The target is a putative gamma-glutamylcyclotransferase from Youhaiella tibetensis.

Target sequence: MDRSLSQPLFVYGTLMDGDMRRAVLGRETALFRAEAPGFRTVFFPGRVYPALIATEGASAVGFLLDGLTSGDFDALDRYEEDEYERRPIEVLEGTHRLLAQTYWPLASIPADSLPWMLEDWQRNHKVRALVEAFEVHSR

Starting minibinder sequence: SEEEVDRELAEEMEEFGRVAQAMFDRVTAGFSPEQRARSRATLDEALRERRAARRARRLRRLRRRQRAQ

Co-folded model of the target and the binder:
């Protein structure tokens, strides 16, 4: 049985939340702390979820998800819809540089967009997001 | 018929409501009373929206079947 090799996925937003990952993917994945140097995590315009913006001297905190199948990427693409697309990004796992995929915003992100904080989203928006995400895996 | 759609939807939403309530309890266990109340309102709104969306989908499916006959 052949398995396709895929690059890991860097997540910096709502998928940093374990309940959201389980709702979207329907399973547990290998997970490693990581960061993306040269970026900040800010609000996607008009949304409660985030985007990356290039910012010299900054670093976007996140996780690497490893061992993803083509089915997992299909579910993630449905979750991200048409507001993001997968693109390569250089990340650090500890001191190791590696190339990963990430969901990059397709809209222009204003330089003055406010910082997006996972804890604030978890407090204010996670409940709705989980109700809506149940449809990704419901029969 | 619309009555069959509403009956089936009520059964679906009752089951979904139990799942959503369990998730709500887990997620909000450490929230203050004020934050929990806001989260409850959000949950209730999300469930109403889901019911409306599911009803619309079921009615579109029913209308397609009727036109095919």
């Amino acid at each position: 049985m052949d398995r396709s090799l895929s690059q890991p996925l860097f997540v910096y937003g709502t998928l940093m939340d374990g309940d959201m990952r389980r709702a979207v993917l329907g399973r547990e994945t290998a997970l490693f702390r990581a960061e993306a140097p040269g970026f900040r995590t800010v609000f996607f315009p008009g949304r409660v979820y985030p985007a990356l913006i290039a910012t010299e001297g900054a670093s976007a905190v996140g996780f690497l998800l490893d061992g993803l199948t083509s089915g997992d990427f299909d579910a993630l693409d449905r979750y991200e819809e048409d507001e993001y697309e997968r693109r390569p990004i250089e990340v650090l796992e500890g001191t190791h540089r590696l190339l990963a995929q990430t969901y990059w915003p397709l809209a222009s992100i204003p330089a003055d967009s406010l910082p997006w904080m996972l804890e604030d989203w978890q407090r204010n928006h996670k409940v709705r997001a989980l109700v809506e995400a149940f449809e990704v895996h419901s029969r | 018929s619309e009555e069959e759609v509403d009956r089936e939807l009520a059964e679906e939403m009752e089951e979904f409501g139990r799942v959503a309530q369990a998730m709500f309890d887990r997620v909000t266990a450490g929230f203050s009373p004020e934050q929990r109340a806001r989260s409850r309102a959000t949950l209730d709104e999300a469930l109403r929206e889901r019911r409306a969306a599911r009803r619309a989908r079921r009615l579109r499916r029913l209308r397609r079947r009727q036109r095919a006959q």

Every structure and outcome here is a computed prediction, not a laboratory measurement.

The starting binder is the current lead. Its A20 grazes target F134, and its F24 rests on target V127. If we make A20->F + F24->V, do we lose affinity? Yes, predicted affinity falls sharply. No reliable binding pose emerges. Crowding at position 20 or a gap at 24 could be responsible.

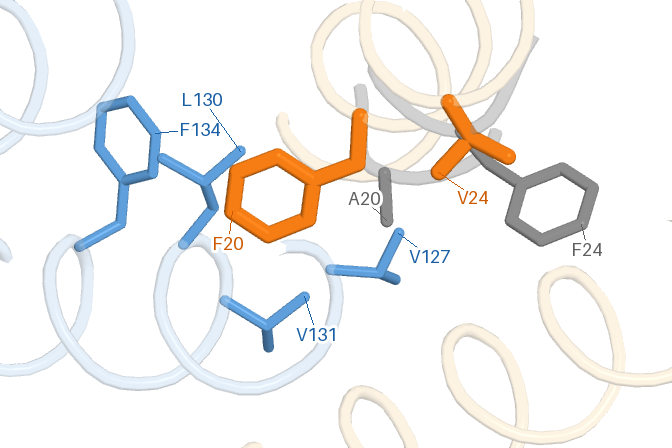
A20->F + F24->V near target V127, L130, V131 and F134, with old side chains gray, new ones orange and target residues blue. Only one of the repeated predictions is pictured each time, with dashes for its possible hydrogen bonds; the text counts only contacts that most of the models share.

Binder Q35 lies against target R123 and hydrogen-bonds to its backbone, while binder E45 forms a salt bridge with target R128. Is Q35->R + E45->R likely to gain or lose affinity? It is predicted to lose a great deal. The mutant cannot be placed with confidence, plausibly because each new arginine faces a target arginine that repels it.

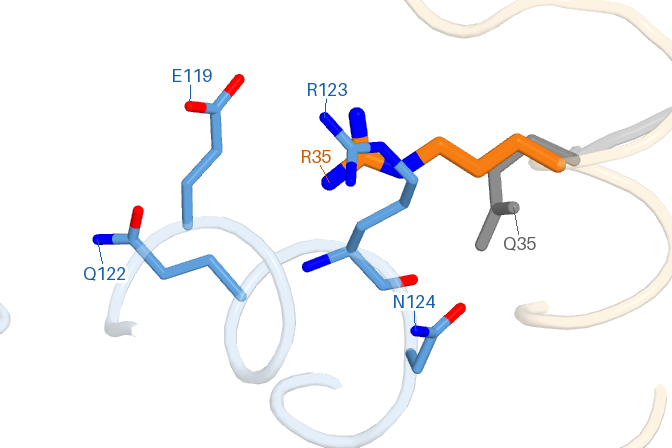
Q35->R overlaid on the current lead's pose, near target E119, Q122, R123 and N124.

Binder E45 and E49 both pair with target R128, though E49 also sits near the like-charged target E132. What is the net effect of E45->M + E49->N? A large loss in predicted binding. The pose becomes uncertain, probably because neither neutral replacement can balance the charge of R128.

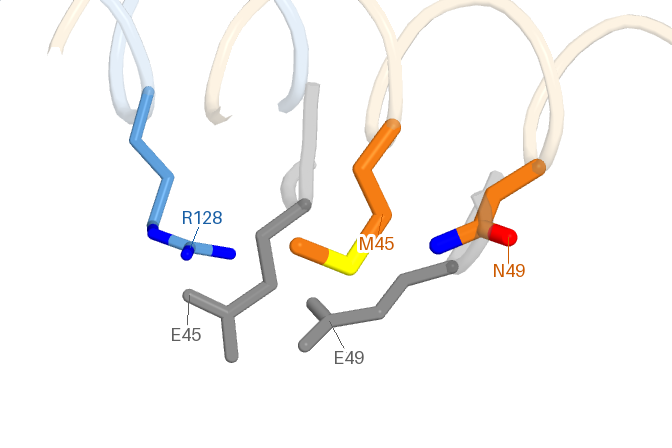
E45->M + E49->N beside target R128.

Binder F16 covers target V131 and F134, and binder E45 pairs with target R128. Is binding lower or higher after F16->M + E45->D? Neither: it is predicted to be essentially the same, and the current lead stays. M16 keeps the F134 contact, the shorter D45 hardly reaches R128, and binder A46 now meets that arginine. Binder E49 may supply enough charge pairing.

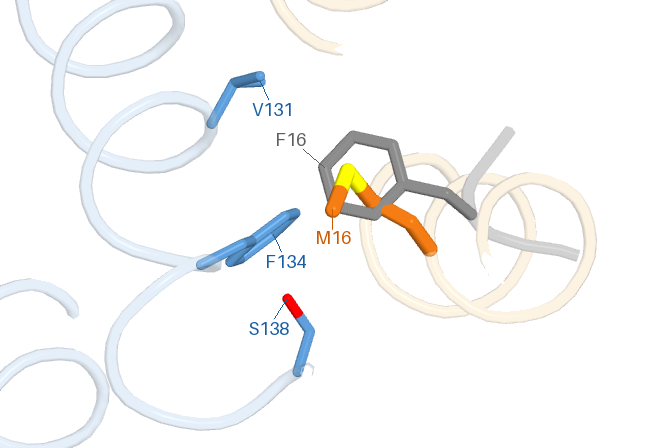
F16->M near target V131, F134 and S138.

Binder L43 sits against target V127, and binder R50 lies along target E135 in a salt bridge. If we make L43->A + R50->F, do we lose affinity? Yes, modelled affinity falls. A43 only brushes target V127 and V131, while F50 spreads over target V131, E132 and E135. Binder A46 gains contact with target R128, but binder E45 loses its bridge there. The new packing apparently cannot repay the lost leucine contact and charge pairs.

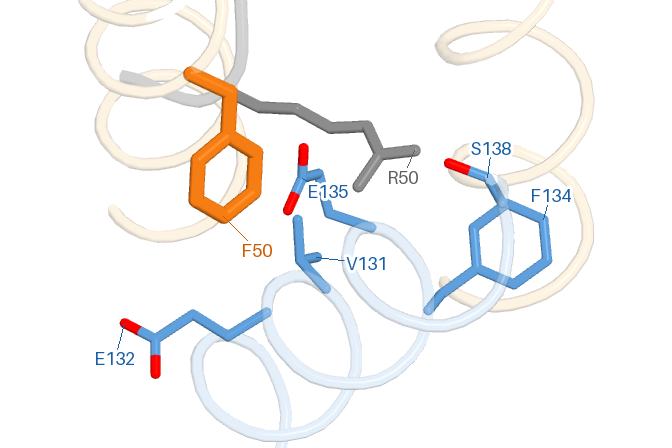
R50->F among target V131, E132, F134 and E135.

Binder V27 leans on target K126, and binder E45 bridges to target R128. Should V27->P + E45->D gain or lose affinity? A steep loss is predicted, with no dependable pose. Since E45->D is tolerated alongside F16->M, suspicion falls on the proline, which lacks a backbone hydrogen-bond donor and may distort the binder's first helix.

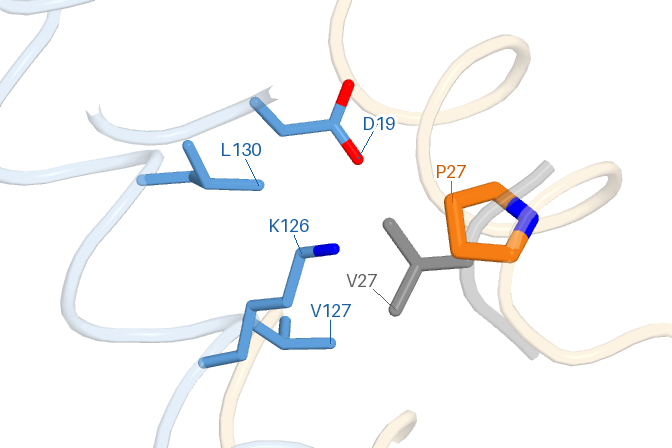
V27->P overlaid on the current lead's pose, near target D19, K126, V127 and L130.

Binder V27 and L43, one on each helix, touch target K126 and V127 respectively. What is the net effect of V27->A + L43->A? A heavy loss in computed binding. A27 still reaches K126, but A43 only skims the target. Binder A46 and L47 pick up target R128 and V131 respectively, yet trimming two branched side chains probably leaves the interface poorly filled.

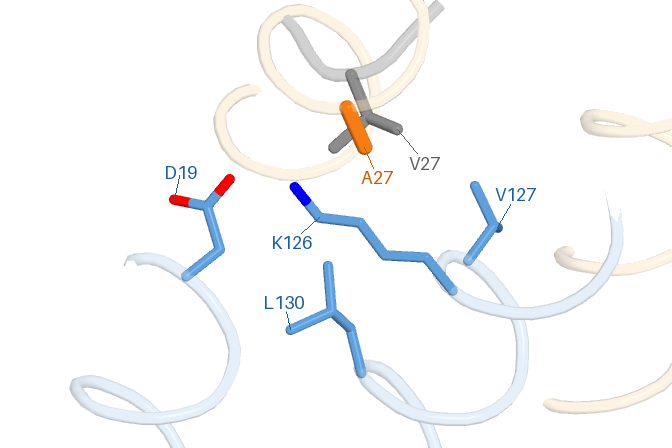
V27->A near target D19, K126, V127 and L130.

Binder A46 nestles against target V131, and binder R50 pairs with target E135. Is binding lower or higher after A46->L + R50->H? Much lower, by prediction. L46 touches target R128 and V131, and H50 hydrogen-bonds to E135. However, binder L43 leaves target V127, and both salt bridges to R128 disappear. The bulkier leucine may wedge its neighbours away from their partners.

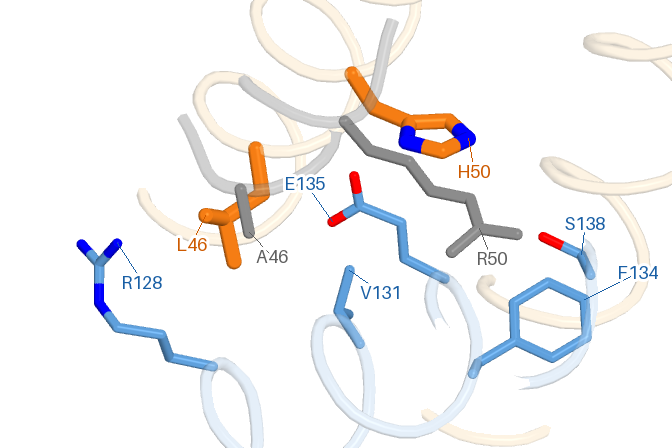
A46->L + R50->H near target R128, V131 and E135.

Binder R26 forms a salt bridge with target D19, and F31, in the binder's loop, rests on target R123. If we make R26->M + F31->D, do we lose affinity? Yes, expected affinity drops steeply. No trustworthy pose remains. Aspartate could in principle pair with R123, but that seems not to offset removing both a salt bridge and an aromatic contact.

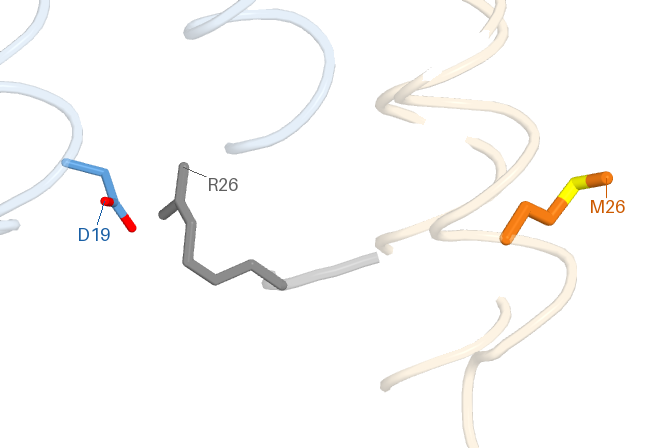
R26->M overlaid on the current lead's pose, beside target D19.

On the binder's first helix, M23 contacts target L130 and V27 contacts target K126. Is M23->L + V27->A likely to gain or lose affinity? It is predicted to lose heavily. The placement is too uncertain for contacts to explain why. Branched leucine may fit less well than flexible methionine, while alanine offers less surface than valine.

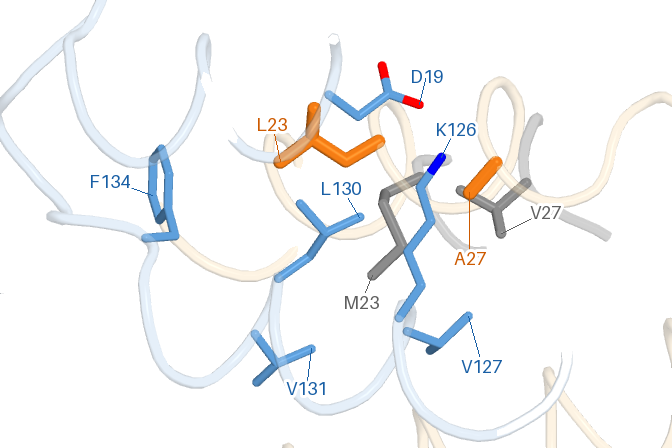
M23->L + V27->A near target K126, V127 and L130.

Binder R18 has no lasting contact with the target, whereas binder R50 bridges to target E135. What is the net effect of R18->V + R50->M? A gain in predicted binding, and the current lead now carries both mutations. V18 likewise finds no steady partner. M50 lies against target V131 and E135, and binder R54 takes over the salt bridge. This may add hydrophobic packing without sacrificing a charge pair, though neither mutation is tested alone.

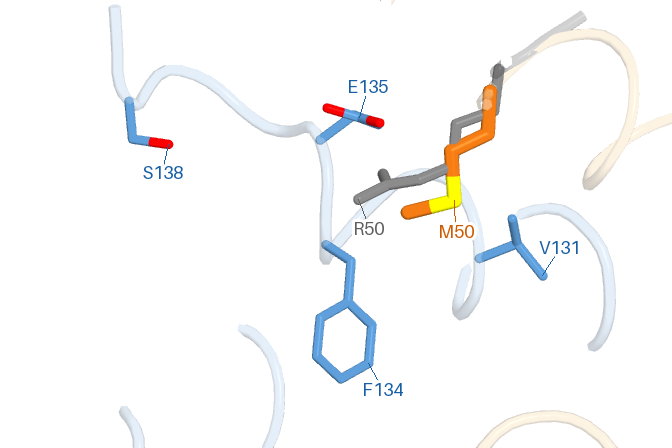
R50->M near target V131, F134, E135 and S138.

Binder V27 touches target K126, and binder A46 touches target V131. Is binding lower or higher after V27->T + A46->G? Modelled binding is far lower. T27 adds a hydrogen bond to K126, but G46 scarcely reaches V131. Other contacts shift, with binder F24 leaving target V127 as binder T42 meets it. Glycine may loosen the second helix, and a polar group may suit position 27 poorly.

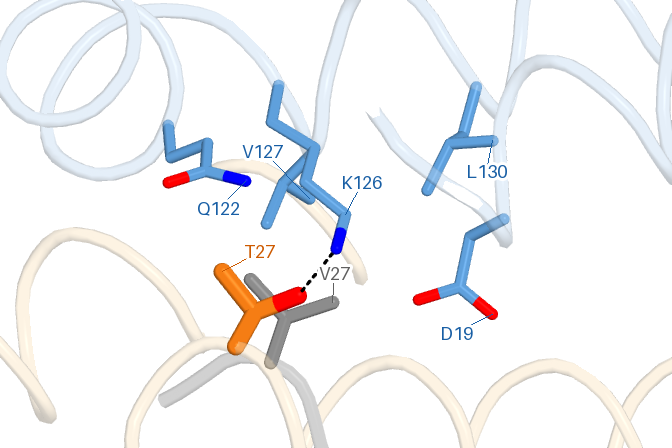
V27->T near target Q122, K126, V127 and L130.

Binder R26 pairs with target D19, while binder A46 sits on target V131. If we make R26->A + A46->L, do we lose affinity? Yes, predicted affinity falls. A26 holds no steady contact. L46 spans target R128, V131 and E132, and binder F16 and M23 gain contacts. As in the earlier A46->L mutant, though, binder L43 loses target V127 and binder E45 loses its bridge, suggesting that leucine is too large here.

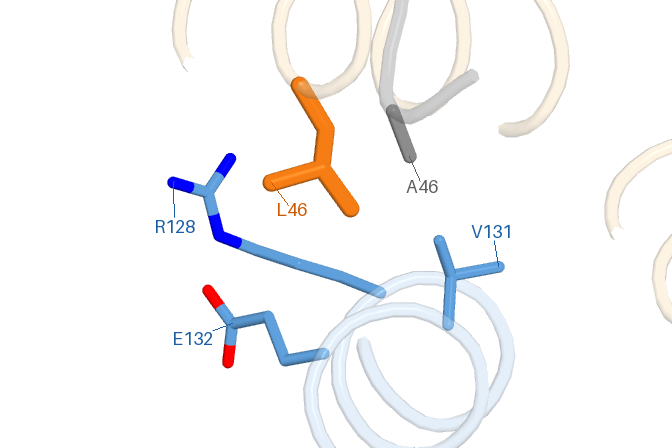
A46->L among target R128, V131 and E132.

Binder T42 rests against target R128, the salt-bridge partner of binder E45. Should T42->I + E45->R gain or lose affinity? The prediction is a severe loss, without a credible pose. Both mutants containing E45->R fare this way, which fits repulsion from R128, although each carries a second mutation.

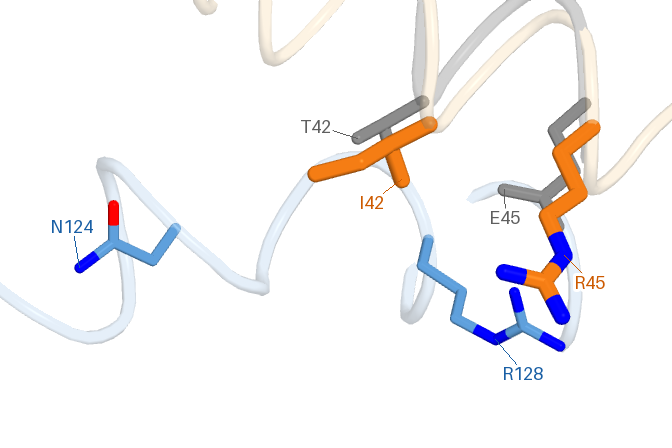
T42->I + E45->R beside target N124 and R128.

On the binder's second helix, T42 contacts target R128. What is the net effect of T42->D alone? A gain in computed binding, so D42 joins the current lead. The aspartate only grazes target N124 and R128, so direct contacts do not explain the gain. Longer-range attraction to the arginine is one possibility.

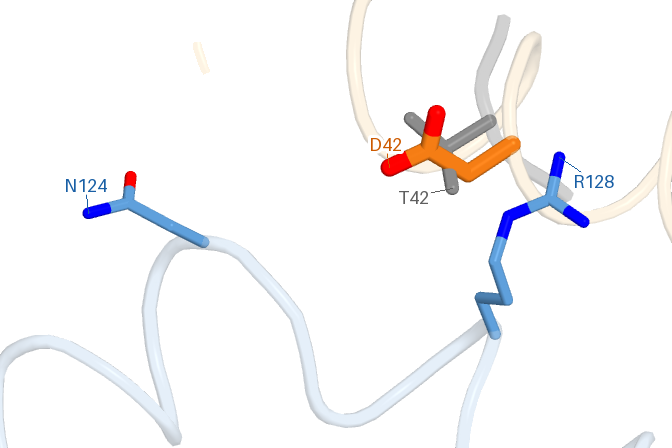
T42->D beside target N124 and R128.

In the current lead, Q35 lies against target R123, and S39 just brushes target R123 and V127. Is binding lower or higher after Q35->D + S39->N? It is predicted to be higher, and both mutations are kept. D35 adds a salt bridge to R123, while N39 hydrogen-bonds to that residue's backbone and rests on V127. Binder M23 also reaches V127, and binder R38 hydrogen-bonds to target N124. Holding R123 by both side chain and backbone probably helps, but the credit cannot be divided.

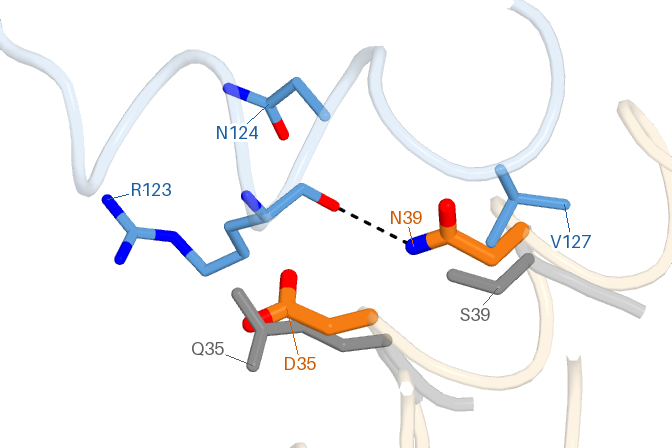
Q35->D + S39->N near target R123, N124 and V127.

The best design overall carries R18->V + Q35->D + S39->N + T42->D + R50->M. Its interface is modelled with confidence, and its predicted binding is far better than that of the starting design.

Final sequence: SEEEVDRELAEEMEEFGVVAQAMFDRVTAGFSPEDRARNRADLDEALREMRAARRARRLRRLRRRQRAQ

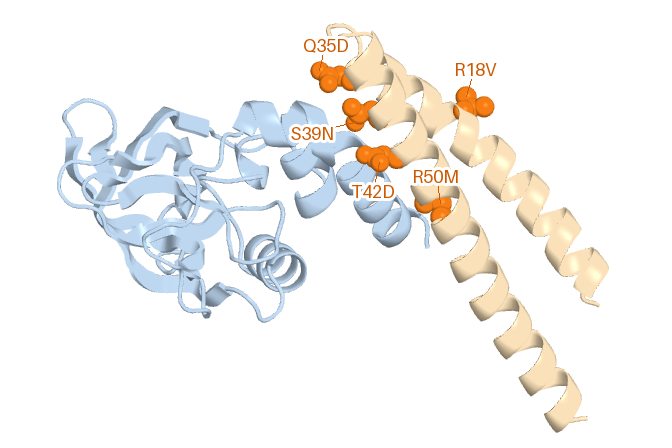
The whole final complex, with the target pale blue, the binder pale orange and side chains that differ from the start as orange spheres.

Against this target, the predictions favor a hydrophobic core bordered by complementary charges. Binder F16, M23, F24, V27 and L43 cover target K126, V127, L130 and F134, and binder F31 rests on target R123. Methionine appears acceptable at binder position 16 and suitable at 50, while alanine seems the best size tried at 46, facing target V131.

Around that core, they favor binder acids at 35, 42, 45 and 49, toward target R123 and R128, and an asparagine at 39 that reaches the target backbone. Binder arginines answer the target's acids, with R26 facing D19 and both R54 and R57 facing E135.

The warnings all come from paired mutations, so they are less certain for any single position. The predictions argue against placing arginine opposite the target's arginines, neutralizing binder positions 45 and 49 together, removing binder R26, shrinking the hydrophobic side chains at 24, 27 and 43, enlarging 46, or putting proline or glycine into the contacting helices.